Client: What surface does this nanobody cover on its target, a STAS/SEC14 domain-containing protein from Erythrobacteraceae?

Target: MGADMASLAPTFTVTRDDARREVHYALTGLFTIEAIDRFFEELRRVAGPFMEDRKGFRAIGDLRQYSVQPRDVAERMQMSQDISAKVGVTKMAIVYSSVLQMQQLRRVSNALDMGYFTEMAEALDWLRKD

Starting nanobody: QVQLVESGGGLVQPGGSLRLSCVASGFTFSSTTIIVMGWFRQAPGKEREGLSRIINFFPSFTSYSDSVKGRFTISRDNAKNTVYLQMNSLKPEDTAVYYCARERSATSADDEYDYWGQGTQVTVSS

Folding the sequences together gives this model.
């Protein structure tokens, strides 16, 4: 058992770059449904102006410290990713550190340009093309 | 079979309030199914106008047309399979038949609606 339970504590940040019309988020640790729903609430609050003006925006998630999640949390995250195009996301970059994380996060989408990276700099370069 | 039934319309004085309900059957609002619902209105001789929509996901996302923003509020109650439109500060130009509708797809950028209710009349008059 010896896992560092403090390093598994769920944390998140969400910020908005108005000039670039980008939403940047980071998730760390192991989430419960309650904790991931608090992240979605903050995401809606921060991204709200972009969702309301419907001019489109881009998103980048730093998930390099995001643990492999329980099934219910992973499914809830997939639902959130599934509606991203509906709420105005045109391009989304995910930065990950392990294959298992990526397997939980990988999406097939016809409406959203998704990119998966192991380095933040590559993700940002890709996100900002076009 | 998908059905949407509006209720709560009627005659109200300018400045008044009404709450419309849209009860859905043939599908279920739940936290595990993403569904997008909208409210529309149509006055005689005018084109149908989109007013508001709600994405049935936690937390729900709502949007409004400029003509109703700040006066109307869309909400949902999953347990009752119902979407509401709270209409405040009503004006004579709000007089119309009001419809609720469900979007064809919750996961595309396409905003087409493929199921519609029969409508409920709202009349704002002195």
């Amino acid at each position: 058992m010896g896992a560092d339970m403090a390093s598994l504590a769920p944390t998140f940040t969400v910020t908005r770059d108005d000039a670039r019309r980008e939403v940047h988020y980071a998730l760390t640790g192991l989430f419960t449904i309650e904790a991931i729903d608090r992240f979605f609430e903050e995401l809606r609050r921060v991204a709200g102006p972009f969702m309301e003006d419907r001019k489109g925006f881009r998103a980048i998630g730093d998930l390099r410290q995001y643990s492999v999640q329980p099934r219910d949390v992973a499914e809830r995250m997939q639902m959130s990713q599934d509606i991203s195009a509906k709420v105005g996301v045109t391009k989304m970059a995910i930065v990950y550190s392990s294959v298992l994380q990526m397997q939980q996060l990988r999406r097939v989408s016809n409406a959203l340009d998704m990119g998966y990276f192991t380095e933040m700099a590559e993700a940002l370069d890709w996100l900002r093309k076009d | 079979q998908v059905q949407l039934v509006e209720s709560g319309g009627g005659l109200v004085q300018p400045g008044g309030s009404l709450r419309l309900s849209c009860v859905a059957s043939g599908f279920t609002f739940s936290s595990t199914t993403i569904i997008v619902m909208g409210w529309f209105r149509q006055a005689p001789g005018k084109e149908r106008e989109g007013l508001s929509r709600i994405i049935n996901f936690f937390p729900s996302f709502t949007s409004y047309s400029d003509s109703v923003k700040g006066r109307f509020t869309i909400s949902r109650d999953n347990a009752k399979n119902t979407v509401y439109l709270q209409m405040n500060s009503l004006k004579p130009e709000d007089t119309a038949v009001y419809y609720c509708a469900r979007e064809r797809s919750a996961t595309s950028a396409d905003d087409e609606y493929d199921y519609w209710g029969q409508g409920t009349q709202v009349t704002v008059s002195s």

Consultant: A mostly helical one. CDR1 and CDR2 cover a hydrophobic patch including target Phe40, Met79 and Ile83, while CDR3 lies by target Asp82 and Lys86. Numbering is sequential along each chain, not an antibody scheme. All structures and binding effects here come from computation, not measurement.

Client: Each step modifies the best nanobody so far, the parent. What about glutamate 103 to leucine?

Consultant: It is expected to hurt. Leucine touches target Lys86 but cannot keep glutamate's salt bridge, and binder Ser105 loses its backbone hydrogen bond to that lysine.

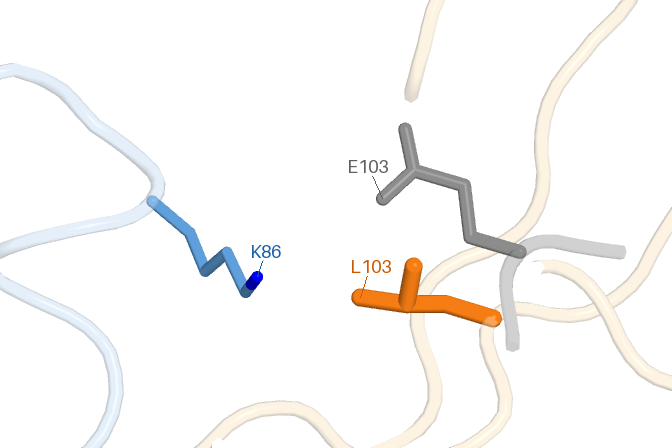
Glutamate 103 (gray) to leucine (orange), beside target Lys86 (blue). Throughout, dashed lines are the polar contacts of just the one model drawn; the discussion ignores those that don't recur across predictions.

Client: Serine 31 to tyrosine, with alanine 106 to arginine?

Consultant: The pair is computed to be unfavorable. Both original residues only graze the target, and no reliable binding arrangement emerges to explain the loss.

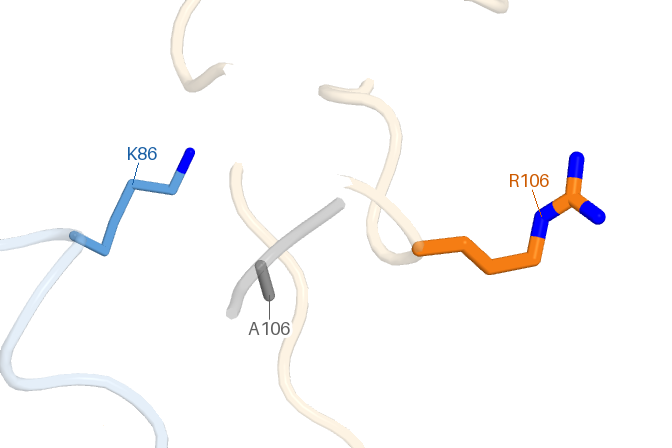
Alanine 106 to arginine, overlaid on the parent's pose near target Lys86.

Client: Glutamate 103 to tryptophan?

Consultant: This is expected to hurt badly. Its placement is uncertain, but a bulky neutral ring cannot replace the charge pairing with target Lys86.

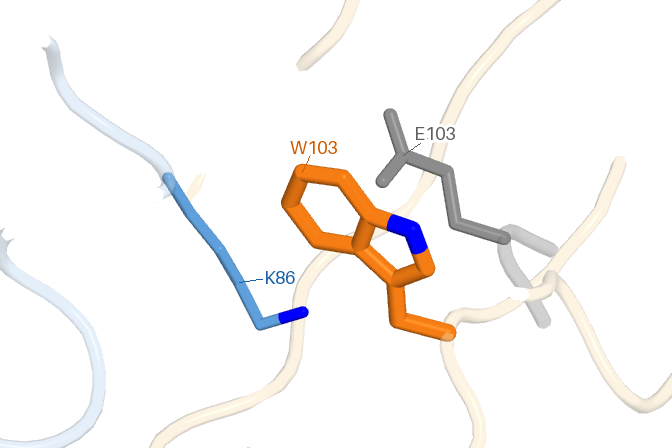
Glutamate 103 to tryptophan, beside target Lys86.

Client: Isoleucine 34 to tryptophan, phenylalanine 57 to asparagine and threonine 107 to serine?

Consultant: Together they are computed to be very unfavorable. Binder Ile34 and Phe57 both rest against target Met79 and Ile83 in the parent, so disrupted hydrophobic packing is plausible, though the variant has no dependable pose.

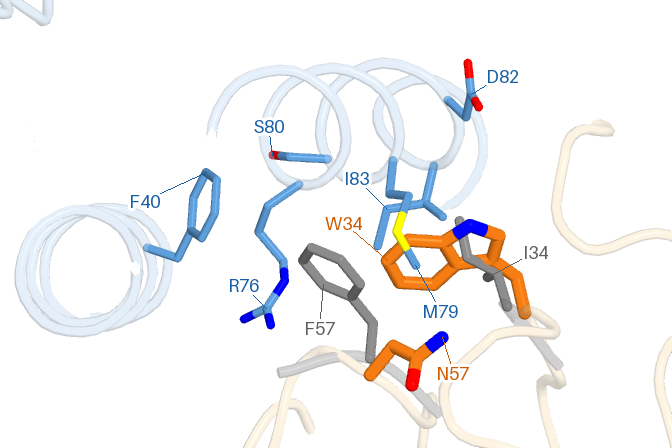
Isoleucine 34 to tryptophan and phenylalanine 57 to asparagine, near target Phe40, Met79 and Ile83.

Client: Glutamate 103 to aspartate?

Consultant: That is expected to help, and it becomes the parent. The shorter acid keeps the salt bridge to target Lys86, perhaps letting the binder settle differently: its Lys69 now pairs with target Glu52, and its Ala109 meets target Ala85.

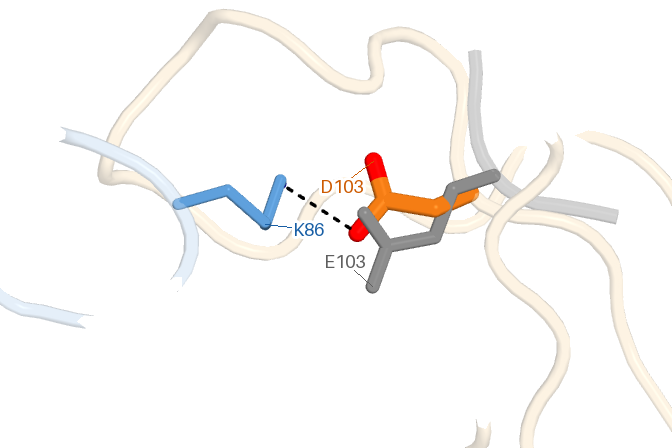
Glutamate 103 to aspartate, beside target Lys86.

Client: Threonine 32 to asparagine?

Consultant: The computed effect is about neutral, so the parent stays. Either residue only brushes target Met79.

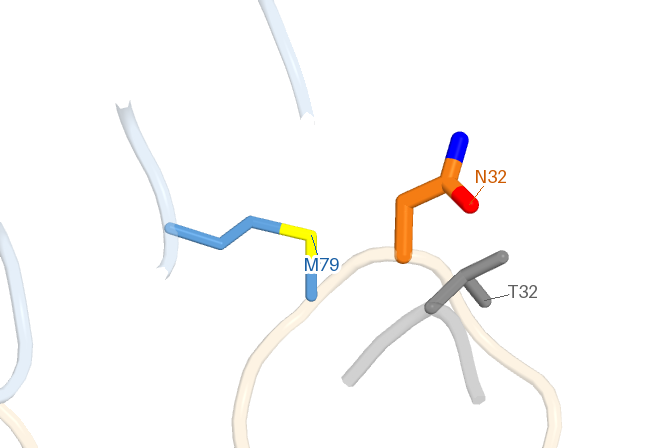
Threonine 32 to asparagine, near target Met79.

Client: Phenylalanine 57 to valine, aspartate 103 to glutamate and threonine 107 to valine?

Consultant: This step is computed to be favorable, and all three carry forward. Phe57's broad contact gives way to Val57 touching target Met79 and making a backbone hydrogen bond to target Arg76. Binder Phe58 moves from target Asp37 onto Phe40, Arg76 and Met79, suggesting that valine makes room for the neighboring ring. Positions 103 and 107 keep their target partners, Lys86 and Asp82. No substitution earns the credit alone here.

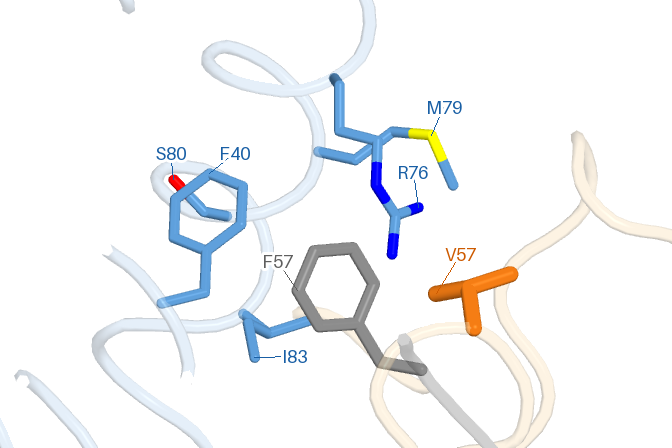
Phenylalanine 57 to valine, among target Phe40, Arg76, Met79 and Ile83.

Client: Serine 105 to glutamine, with serine 108 to tryptophan?

Consultant: They are expected to hurt greatly. Both serines hydrogen-bond to target Lys86 through their backbones. Larger side chains may distort that loop, although the variant cannot be placed reliably.

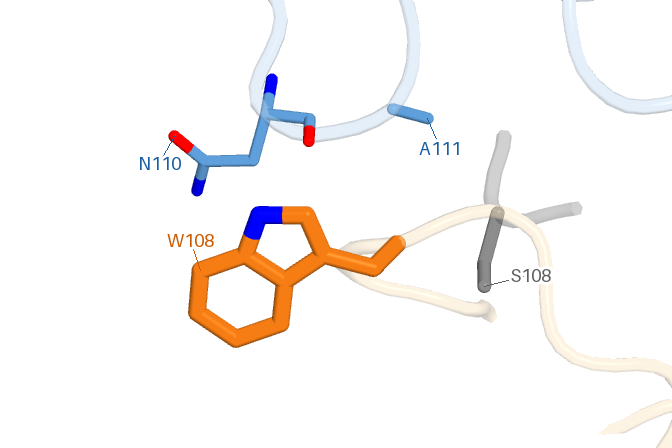
Serine 108 to tryptophan, overlaid on the parent's pose near target Asn110 and Ala111.

Client: Arginine 53 to alanine, with glutamate 103 to arginine?

Consultant: The computed result is strongly unfavorable. Alanine removes a positive charge near target Arg54, but also the side chain bonding to target Lys86's backbone. Binder Arg103 might repel that lysine. Without a trustworthy pose, this remains inference.

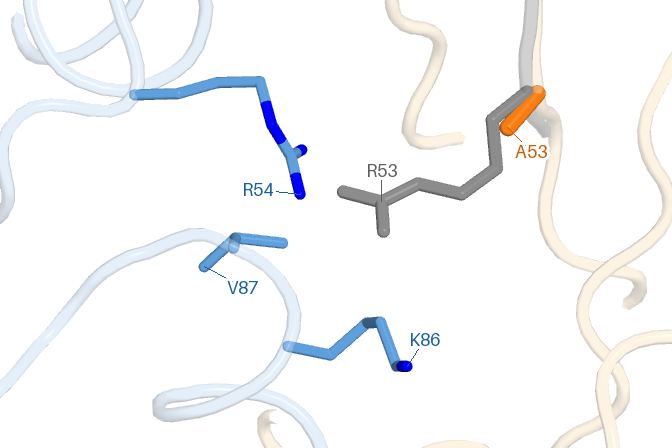
Arginine 53 to alanine, overlaid on the parent's pose near target Arg54, Lys86 and Val87.

Client: Isoleucine 55 to glutamate, with phenylalanine 61 to methionine?

Consultant: Expect these to hurt severely. Both original residues touch target Ile83, and the ring also covers target Phe40, Arg44 and Met51. No clear pose emerges, but burying a charge while removing a ring could spoil that packing.

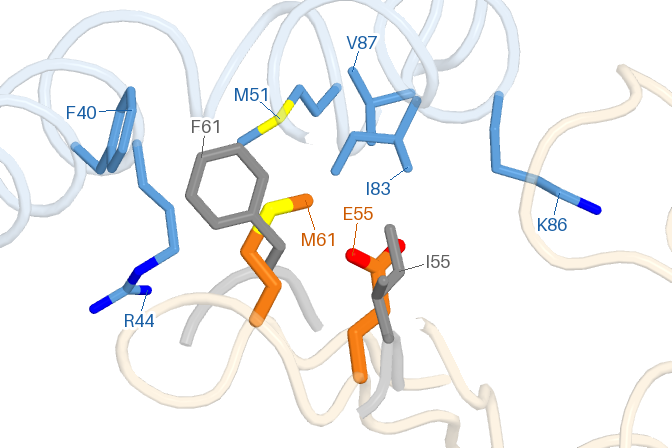
Isoleucine 55 to glutamate and phenylalanine 61 to methionine, near target Phe40, Met51 and Ile83.

Client: Valine 57 to phenylalanine?

Consultant: It is computed to be very unfavorable. The ring reaches target Met79, Ser80 and Ile83, but the hydrogen bond to target Arg76 disappears, and binder Phe58 loses target Phe40 and Ser80. The adjacent rings seem to compete for one patch.

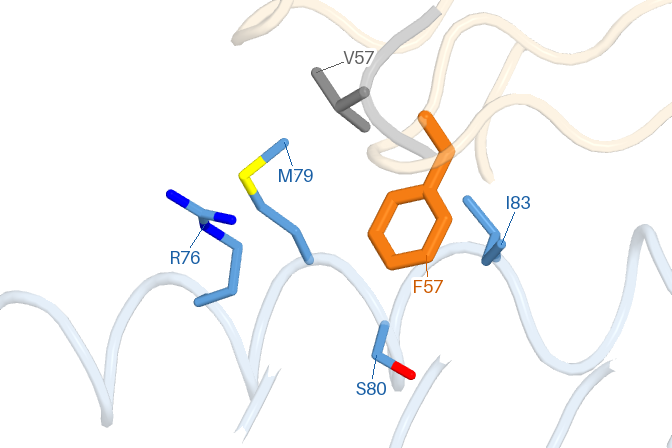
Valine 57 to phenylalanine, among target Arg76, Met79, Ser80 and Ile83.

Client: Alanine 106 to serine, with serine 108 to arginine?

Consultant: This pair is expected to hurt considerably. Binder Ser106 gains a backbone hydrogen bond to target Lys86, while position 108 trades its own for contact with target Ala111. Binder Ile34 also leaves target Met79, so the cost may extend beyond CDR3.

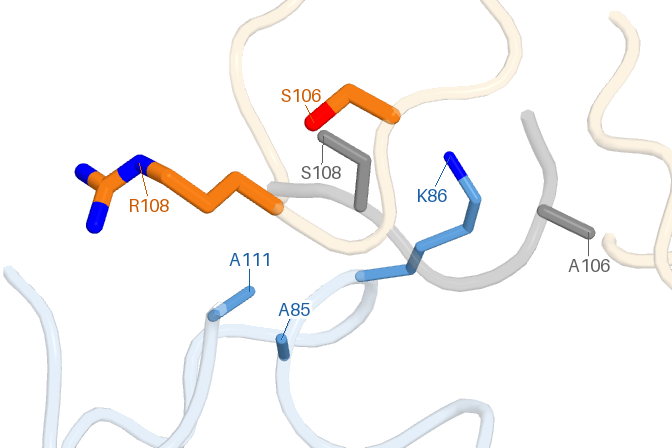
Alanine 106 to serine and serine 108 to arginine, near target Ala85, Lys86 and Ala111.

Client: Valine 57 to phenylalanine, phenylalanine 58 to asparagine and serine 105 to aspartate?

Consultant: The combination is computed to be highly unfavorable. Binder Phe57 takes over the hydrophobic patch, but Asn58 hardly reaches the target, and position 105 loses its hydrogen bond to target Lys86. Binder Phe61 also loses target Phe40.

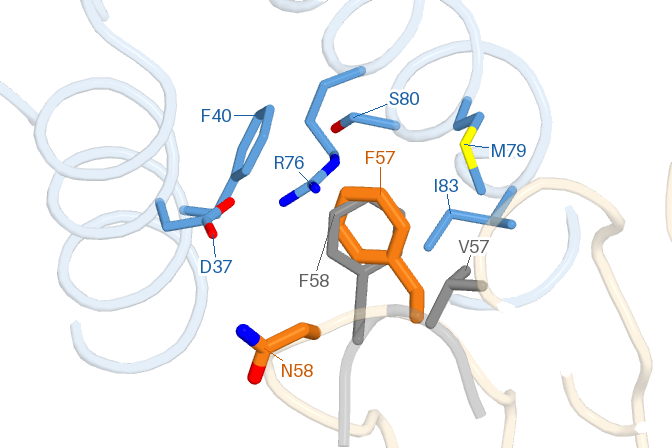
Valine 57 to phenylalanine and phenylalanine 58 to asparagine, near target Asp37, Phe40 and Met79.

Client: Glutamate 103 to aspartate, with alanine 106 to proline?

Consultant: These are expected to help, and both enter the parent. Aspartate keeps the salt bridge to target Lys86, and binder Arg53's positive charge no longer crowds that lysine. Proline makes little contact and may stiffen the loop, but its own contribution is unclear.

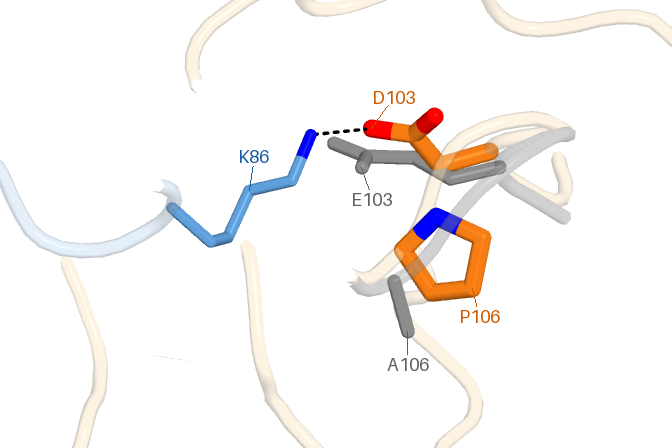
Glutamate 103 to aspartate and alanine 106 to proline, beside target Lys86.

Client: Phenylalanine 58 to threonine, serine 105 to asparagine and valine 107 to lysine?

Consultant: That step is computed to be unfavorable. Binder Lys107 gains a salt bridge to target Asp82, and Asn105 keeps the backbone bond to target Lys86. Threonine, however, retains only target Arg76 among the ring's partners, and the lost packing probably outweighs the new charge pair.

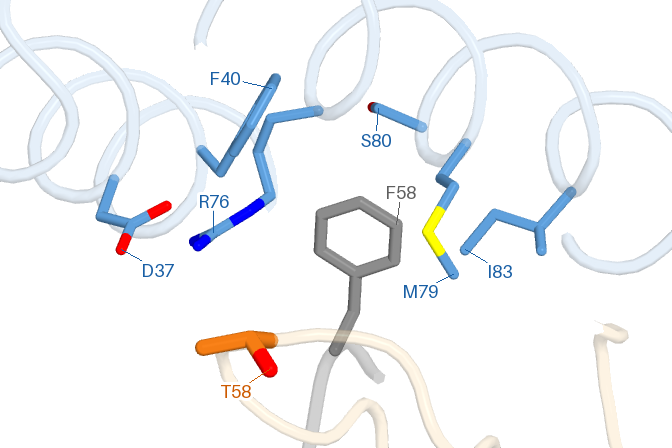
Phenylalanine 58 to threonine, near target Phe40, Arg76, Met79 and Ile83.

Client: Valine 57 to phenylalanine, with phenylalanine 58 to threonine?

Consultant: They are expected to hurt sharply. Binder Phe57 covers much of the patch while Thr58 shifts to target Asp37, and backbone hydrogen bonds to target Arg76 and Arg44 vanish. A ring at 57 apparently cannot stand in for one at 58.

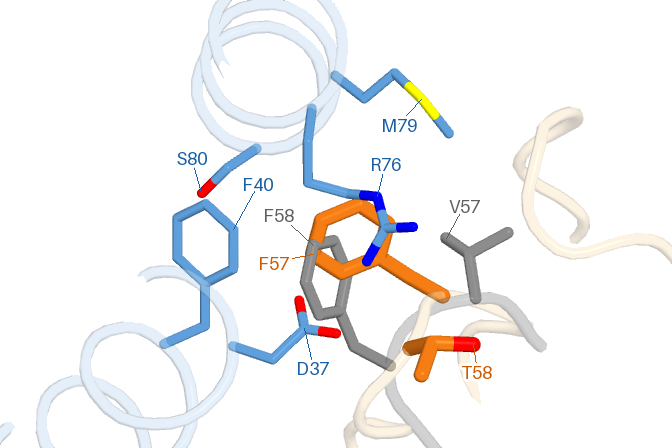
Valine 57 to phenylalanine and phenylalanine 58 to threonine near target Asp37, Phe40 and Arg76, with the parent overlaid on the new pose.

Client: Which design comes out best?

Consultant: The one carrying Val57, Asp103, Pro106 and Val107, predicted to be far better than the start: QVQLVESGGGLVQPGGSLRLSCVASGFTFSSTTIIVMGWFRQAPGKEREGLSRIINVFPSFTSYSDSVKGRFTISRDNAKNTVYLQMNSLKPEDTAVYYCARDRSPVSADDEYDYWGQGTQVTVSS

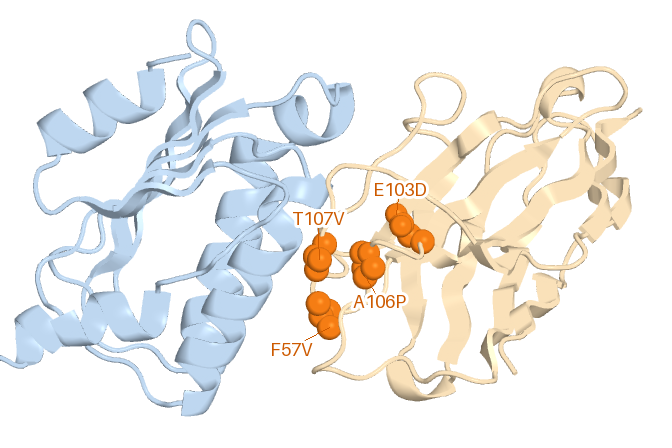
The final complex, with the target pale blue, the binder pale orange and changed side chains as orange spheres.

Client: What does this target want from a binder?

Consultant: The predictions favor an aromatic ring at binder position 58, covering target Phe40, Met79 and Ile83, with a smaller residue such as valine at 57. Hydrophobic binder Ile34, Ile55 and Phe61 complete that packing. Around target Lys86, they favor an acid at binder 103, preferably aspartate, supported by binder Asp111 and backbone hydrogen bonds from the small Ser105 and Ser108.

They disfavor losing the acid at 103 or placing competing rings at 57 and 58. Polar replacements at 58, charge at 55 and bulk at 108 also look risky, though that evidence comes only from combined substitutions.